Interviewer: A lone tryptophan sits on the helical face of our target, a bacterial cyclic nucleotide-binding protein. We start with a three-helix minibinder lying across it.

Target: MIVPERIEQLSKVPLFKGLTPAALDLISRVASEETHALGTKIFQHGDPGDKLYILIEGKVRISREIPGMGEEALAVLGPGAVFGEMALLDEAPRSADARVHERCRLLSVSKDAFEDLLFLHKELAYEVLWNVVRMLVQRLRETNNKLTFLSVSGKFE

Starting binder: SDSDSSARTLRLLIRLVKFLARILGPETFDDPEEIARRIVRRARRRGEDPEEALARHIAFYQALLELLDEIMSVLRDAMRRRRRQ

Computed backbone of the complex, before any changes:
């Protein structure tokens, strides 16, 4: 993938919304490209969380294994999704499995490289944090609305 | 001095957002029905009222939403000031 194509793909990622082309270029220079076939396990529960992943093409299934109960799917992610631990996170084991659901192309960014960019470029940092918080608000609000519905409807059994 | 204070504030915000993202990020994405089942199962094992346990969890999420709103306000103010400078 050439640099202008990377910048265009990165500009569509919700995490990087509002970043200038120059800021996206900084991110693109520390990213690595990965291509994975259907069924490949990108990471599993318990692995070191040292990379941020951006899904460019294809689909990735996030799941966890419940002891005695088998694998339970948490989400199927499409293009533009960010997954894995955020590059801002400290070293923590992966809390879920990530498996290729459709042949995919990924950009990966090491946590250390991304954190360096944020501390070197505060404008980038503020925009990224804004986007992260907005994504968390959206997700949490959706989840809490569904829990409230389940509680009121009595369908939690 | 101002740069140092801004850097310390940014470091604290990054750490807080990292904590929240670990709880709520895409990779720890739980289906709400499964979250509810786990809450109910845990409450029953402890002899607690499942409806009260679920209500406490919903209230906890609402408190997190309020915290996230405050963080957004701080970020918006910081971003607005920097654009004018």
């Amino acid at each position: 993938m050439i640099v202008p194509e990377r910048i265009e793909q990165l500009s569509k990622v919700p995490l990087f919304k509002g970043l200038t082309p120059a800021a996206l270029d900084l991110i693109s220079r520390v990213a690595s490209e990965e291509t994975h076939a259907l069924g490949t396990k990108i990471f599993q529960h318990g692995d070191p969380g040292d990379k941020l992943y951006i899904l460019i093409e294809g689909k990735v299934r996030i799941s966890r294994e419940i002891p005695g109960m088998g694998e339970e799917a948490l989400a199927v992610l499409g293009p533009g999704a960010v997954f894995g631990e955020m590059a801002l996170l400290d070293e923590a084991p992966r809390s879920a499995d990530a498996r290729v659901h459709e042949r995919c192309r990924l950009l990966s960014v090491s946590k250390d490289a991304f954190e360096d960019l944020l501390f070197l470029h505060k404008e980038l940092a503020y925009e990224v944090l804004w986007n992260v918080v907005r994504m968390l608000v959206q997700r949490l609000r959706e989840t809490n609305n569904k829990l409230t519905f389940l509680s009121v409807s009595g369908k939690f059994e | 001095s101002d740069s140092d204070s801004s850097a310390r504030t940014l470091r604290l915000l990054i750490r807080l957002v990292k904590f929240l993202a670990r709880i709520l990020g895409p990779e720890t994405f739980d289906d709400p029905e499964e979250i509810a089942r786990r809450i109910v199962r845990r409450a029953r094992r402890r002899g607690e009222d499942p409806e009260e346990a679920l209500a406490r969890h919903i209230a906890f999420y609402q408190a997190l939403l309020e915290l996230l709103d405050e963080i957004m306000s701080v970020l918006r103010d910081a971003m607005r000031r920097r654009r004018r400078q």

Designer: That is target W130, beside binder M72, L75, R76 and M79. Every structure and outcome here is computed, with the interface judged from predictions rather than measurements.

Interviewer: Each variant faces the template, the best binder so far. Does the E27N, V40I variant outperform it?

Designer: No, they are predicted to perform alike. Loop residue E27 only grazes target R94 and S95, so asparagine gives up little. In helix 2, I40 loses valine's contact with target F156, apparently at little cost.

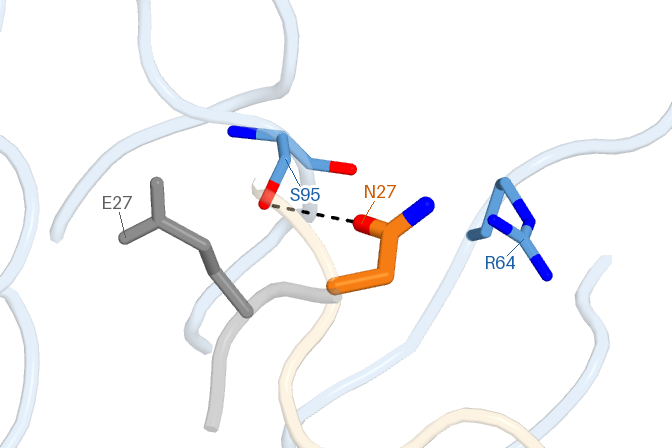
E27N near target R64 and S95, with the old side chain gray, the new one orange and the target blue. Throughout, dashed lines are the polar contacts of just the one model drawn; some don't hold up in repeat predictions, and the text doesn't count them.

Interviewer: Good or bad for binding: L54W, R76K and R83Y?

Designer: Bad, by prediction. All sit in helix 3. W54 adds target L150 to leucine's S151 and F156, and K76 stays against target W130. Y83 trades a salt bridge to target E127 for packing and backbone hydrogen bonds around E123. The lost charge pair or the added bulk could be responsible.

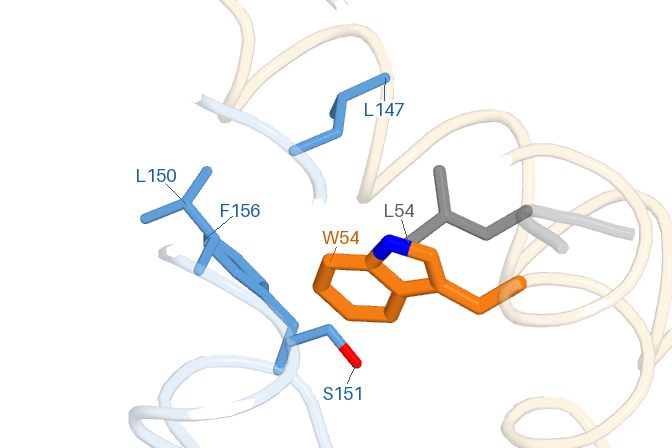
L54W with target L147, L150, S151 and F156.

Interviewer: Tell me what E27W, Q62S and I71L do to affinity.

Designer: They lower predicted affinity. W27 and L71 find no stable partner, although S62 hydrogen-bonds to target N144, which glutamine only brushes. Binder A21, P32 and L64 lose their packing on target L136, T143 and L140, which may outweigh that bond.

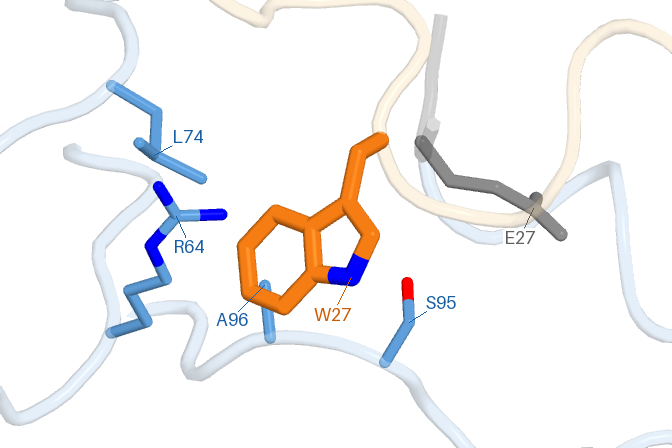
E27W near target R64, L74, S95 and A96.

Interviewer: Which direction does binding move with L24M and V40I?

Designer: Nowhere; the prediction stays flat. At the end of helix 1, the longer M24 keeps leucine's contact with target L140 and adds L136 and R139. This time I40 holds target F156. However, binder R11 and I14 leave target F119, so gains and losses may cancel.

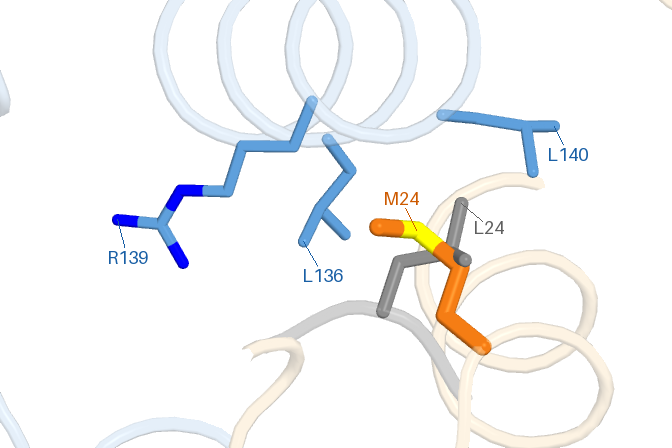
L24M with target L136, R139 and L140.

Interviewer: Does the L75F, R82E variant lose affinity?

Designer: No, computed affinity is preserved. L75 fits against target Y126, L129 and W130, whereas phenylalanine merely skims W130. E82 replaces arginine's packing on target K122, E123 and Y126 with a hydrogen bond to Y126. New helix 1 contacts may compensate.

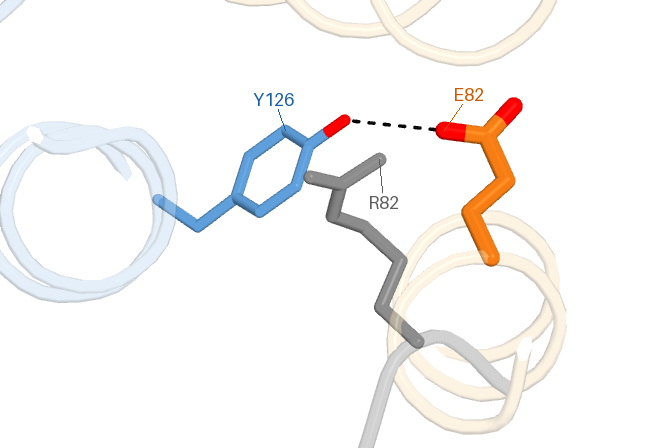
R82E with target Y126.

Interviewer: What would you expect F29V and L64V to do to binding strength, if anything?

Designer: Probably nothing, on these predictions. Valine at loop position 29 hardly reaches target R139, where phenylalanine rests, while V64 in helix 3 still meets target L140. Both positions seem to tolerate trimming.

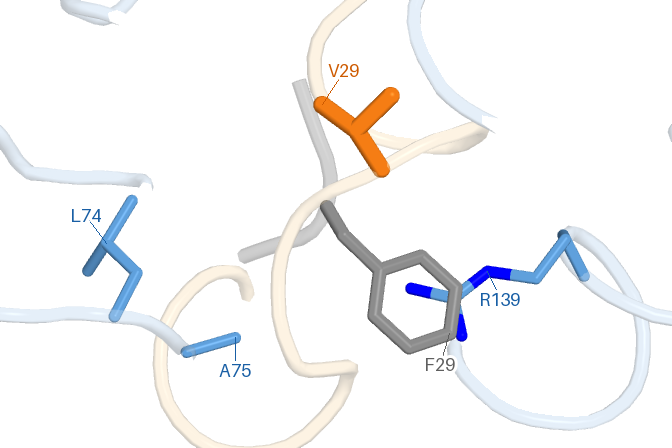
F29V near target L74, A75 and R139.

Interviewer: Does the L65I, M79Q, R82Y variant outperform the template?

Designer: Yes, it is predicted to, and it becomes the template. Along helix 3, I65 keeps target L140 and R141 but drops V137. M79 lies against target Y126, E127 and W130; glutamine keeps Y126 and hydrogen-bonds to E123 and E127. Y82 retains arginine's packing on target K122 and Y126, and binder R76 gains a salt bridge to target E127. An amide plausibly suits this acidic patch better than methionine, though no substitution is isolated.

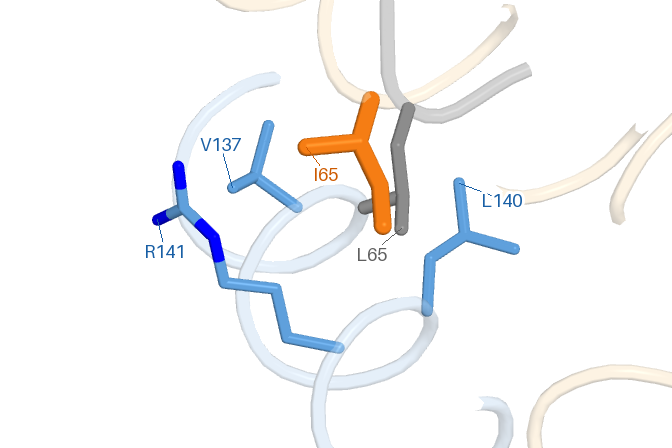
L65I with target V137, L140 and R141.

Interviewer: Good or bad for binding: R11S, I14D and K18N?

Designer: Very bad, in the model. In helix 1, S11 loses target F119. I14 nestles against target F119 and L129, whereas aspartate abandons them and brings negative charge near E115. N18 swaps lysine's salt bridge with target E115 for a hydrogen bond to the L89 backbone. Binder L10 loses its packing too. Lost hydrophobic cover and charge repulsion probably combine.

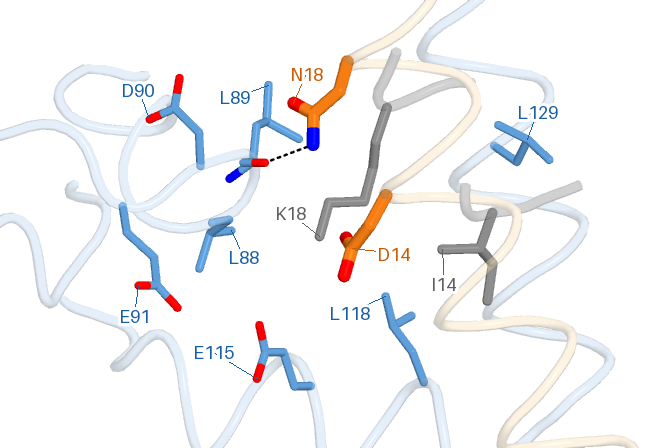
K18N and I14D amid target L88, L89, D90, E91, E115, L118 and L129.

Interviewer: Tell me what S6W and P32H do to affinity.

Designer: They lower predicted affinity sharply. Early in helix 1, S6 just grazes target Y126, while tryptophan presses on K122 and A125. In helix 2, H32 keeps proline's contacts with target T143 and K146, adding E142 and a hydrogen bond to T143. Those gains don't explain the drop. Binder L10 loses target K122 and Y126, so tryptophan may be crowding it out.

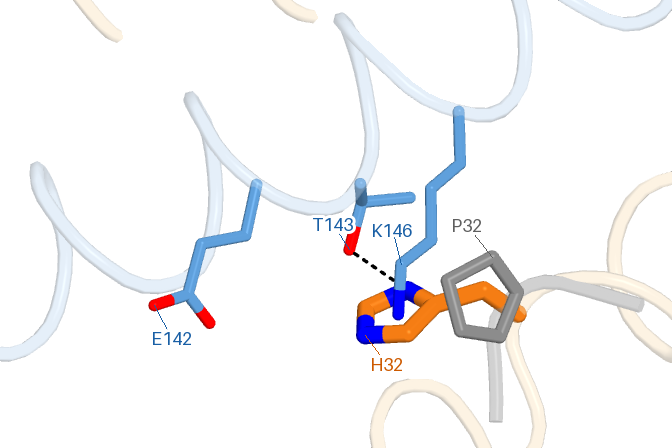
P32H with target E142, T143 and K146.

Interviewer: Which direction does binding move with L13N, A21P and F29L?

Designer: Downward, by prediction. N13, like leucine, only skims target Y126 and L129, and L29 loosens the contact with target R139. P21 shifts from alanine's partner, target L89, to D90, which binder R22 leaves. Proline cannot donate a backbone hydrogen bond, so it may disturb helix 1.

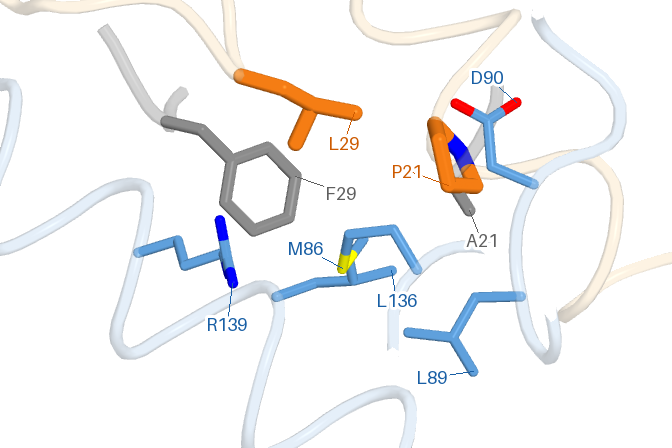
F29L and A21P near target M86, L89, D90, L136 and R139.

Interviewer: Does the V17W, K18Y, Q79I variant lose affinity?

Designer: Yes, the predicted loss is large. W17 keeps target V132 and reaches L89, but loses valine's contacts with L129 and V133. Y18 reduces the salt bridge with target E115 to a hydrogen bond. I79 packs on target Y126, E127 and W130 but cannot make glutamine's hydrogen bonds, and binder R76 loses its salt bridge. Hydrophobic bulk seems a poor substitute for these polar pairings.

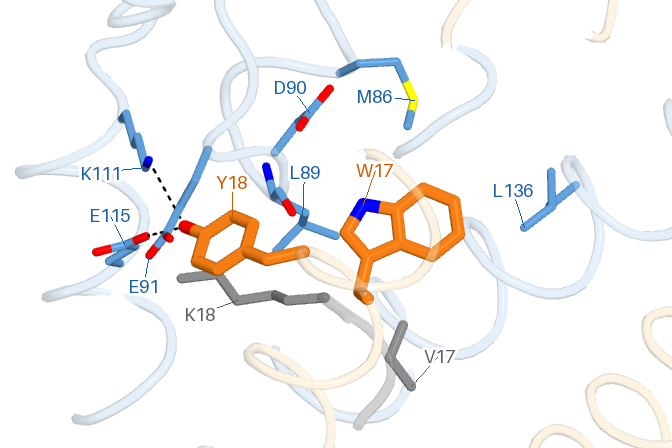
K18Y and V17W amid target M86, L89, D90, E91, K111, E115 and L136.

Interviewer: What would you expect from R37H and L54M?

Designer: Probably no change in predicted binding. In helix 2, R37 has no lasting partner, and histidine only brushes target E157. M54 extends leucine's packing on target F156 to L147 and S151, without evident benefit.

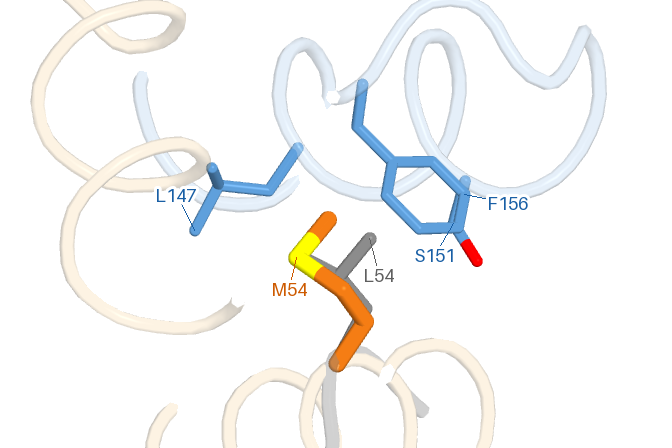
L54M with target L147, S151 and F156.

Interviewer: Does the F29M, Q62D variant outperform the template?

Designer: Yes, the prediction favors it, and both substitutions carry forward. Where phenylalanine rests on target R139, flexible M29 lies against L140 and T143, with a backbone hydrogen bond to R139. D62 turns a glancing contact with target N144 into a hydrogen bond. Binder K18 and R22 also engage target E91, although binder R83 loses its salt bridge. Serine at 62 also bonds to target N144 in a variant that fares worse, so that bond alone guarantees nothing.

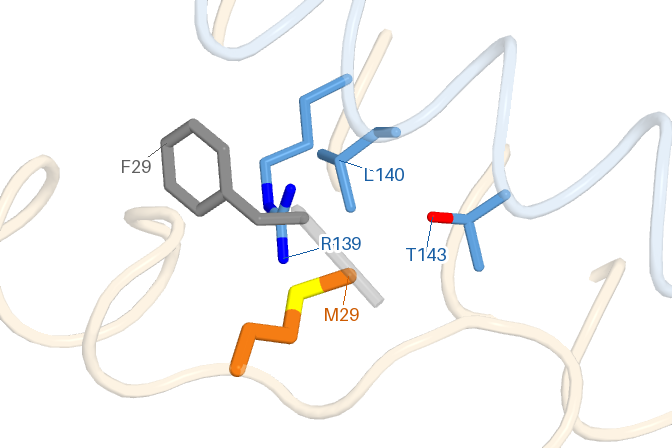
F29M with target R139, L140 and T143.

Interviewer: Good or bad for binding: A7D, G25R and I58V?

Designer: Neither, as modelled. In helix 1, D7 turns a faint contact with target K122 into a salt bridge. Loop residue R25, like glycine, only skims the target. In helix 3, V58 keeps target N144 and L147 but loses T148, and binder A21 leaves target L89. These exchanges may balance.

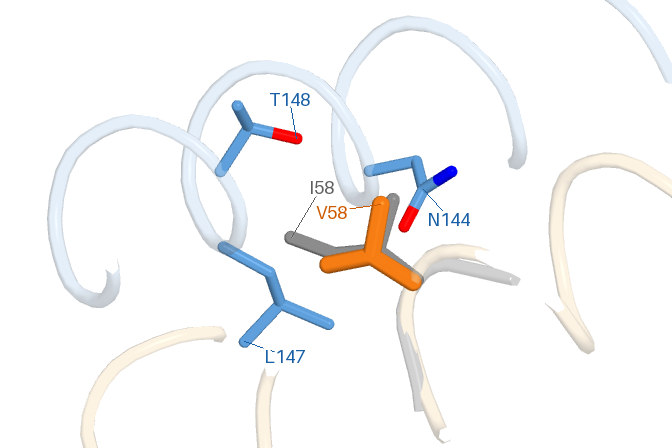
I58V with target N144, L147 and T148.

Interviewer: Tell me what S6H and A78D do to affinity.

Designer: They lower computed affinity. H6 leans on target K122, which serine scarcely reaches. In helix 3, D78 keeps alanine's packing on target Y126 and adds a hydrogen bond. But binder K18 and A21 lose packing along the target's L89 to E91 stretch. Helix 1 may shift, or aspartate may be costly to shield from water.

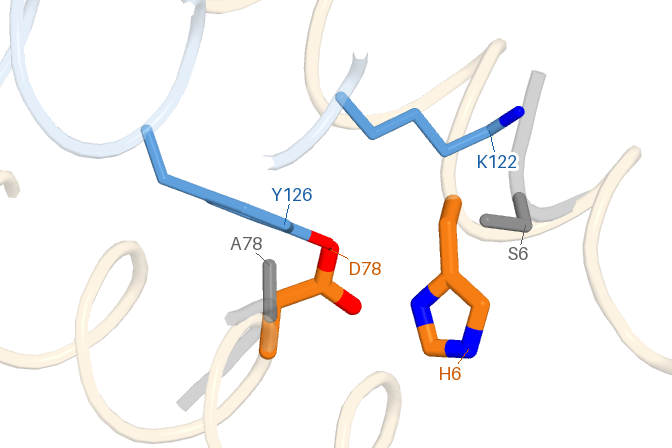
S6H and A78D with target K122 and Y126.

Interviewer: Which design is best overall?

Designer: The one carrying F29M, Q62D, L65I, M79Q and R82Y. It is predicted to bind far better than the start, with a confidently modelled interface.

Final binder: SDSDSSARTLRLLIRLVKFLARILGPETMDDPEEIARRIVRRARRRGEDPEEALARHIAFYDALIELLDEIMSVLRDAQRRYRRQ

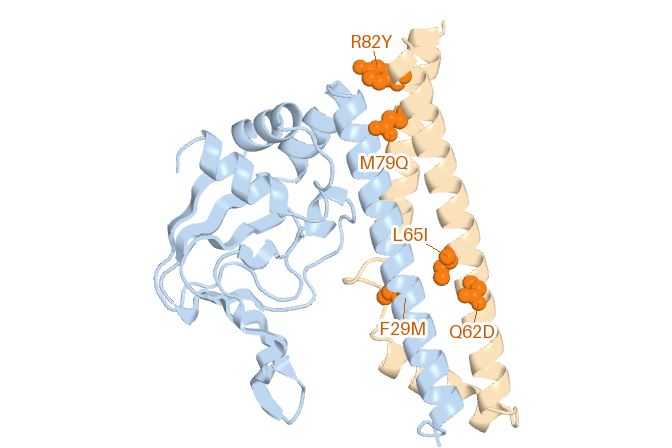
The final complex, with the target pale blue, the binder pale orange and the substituted side chains as orange spheres.

Interviewer: What does this target want from a binder?

Designer: The predictions favor a hydrophobic core with matched polar edges. Binder L10, I14, V17, L68, M72 and L75 cover the target from F119 to V137. Binder M29, I58, Y61 and I65 cover the stretch from L140 to L147, and binder L54 meets F156.

At the edges, they favor positive charge at binder 18 and 76, facing target E115 and E127, and glutamine at 79 for target E123 and E127. Tyrosine at 82 suits target Y126, and aspartate at 62 pairs with target N144.

They disfavor variants with acid at binder 14, large rings at 6, 17 or 54, proline at 21, or no lysine at 18. Each comes with other substitutions, so individual blame remains an inference.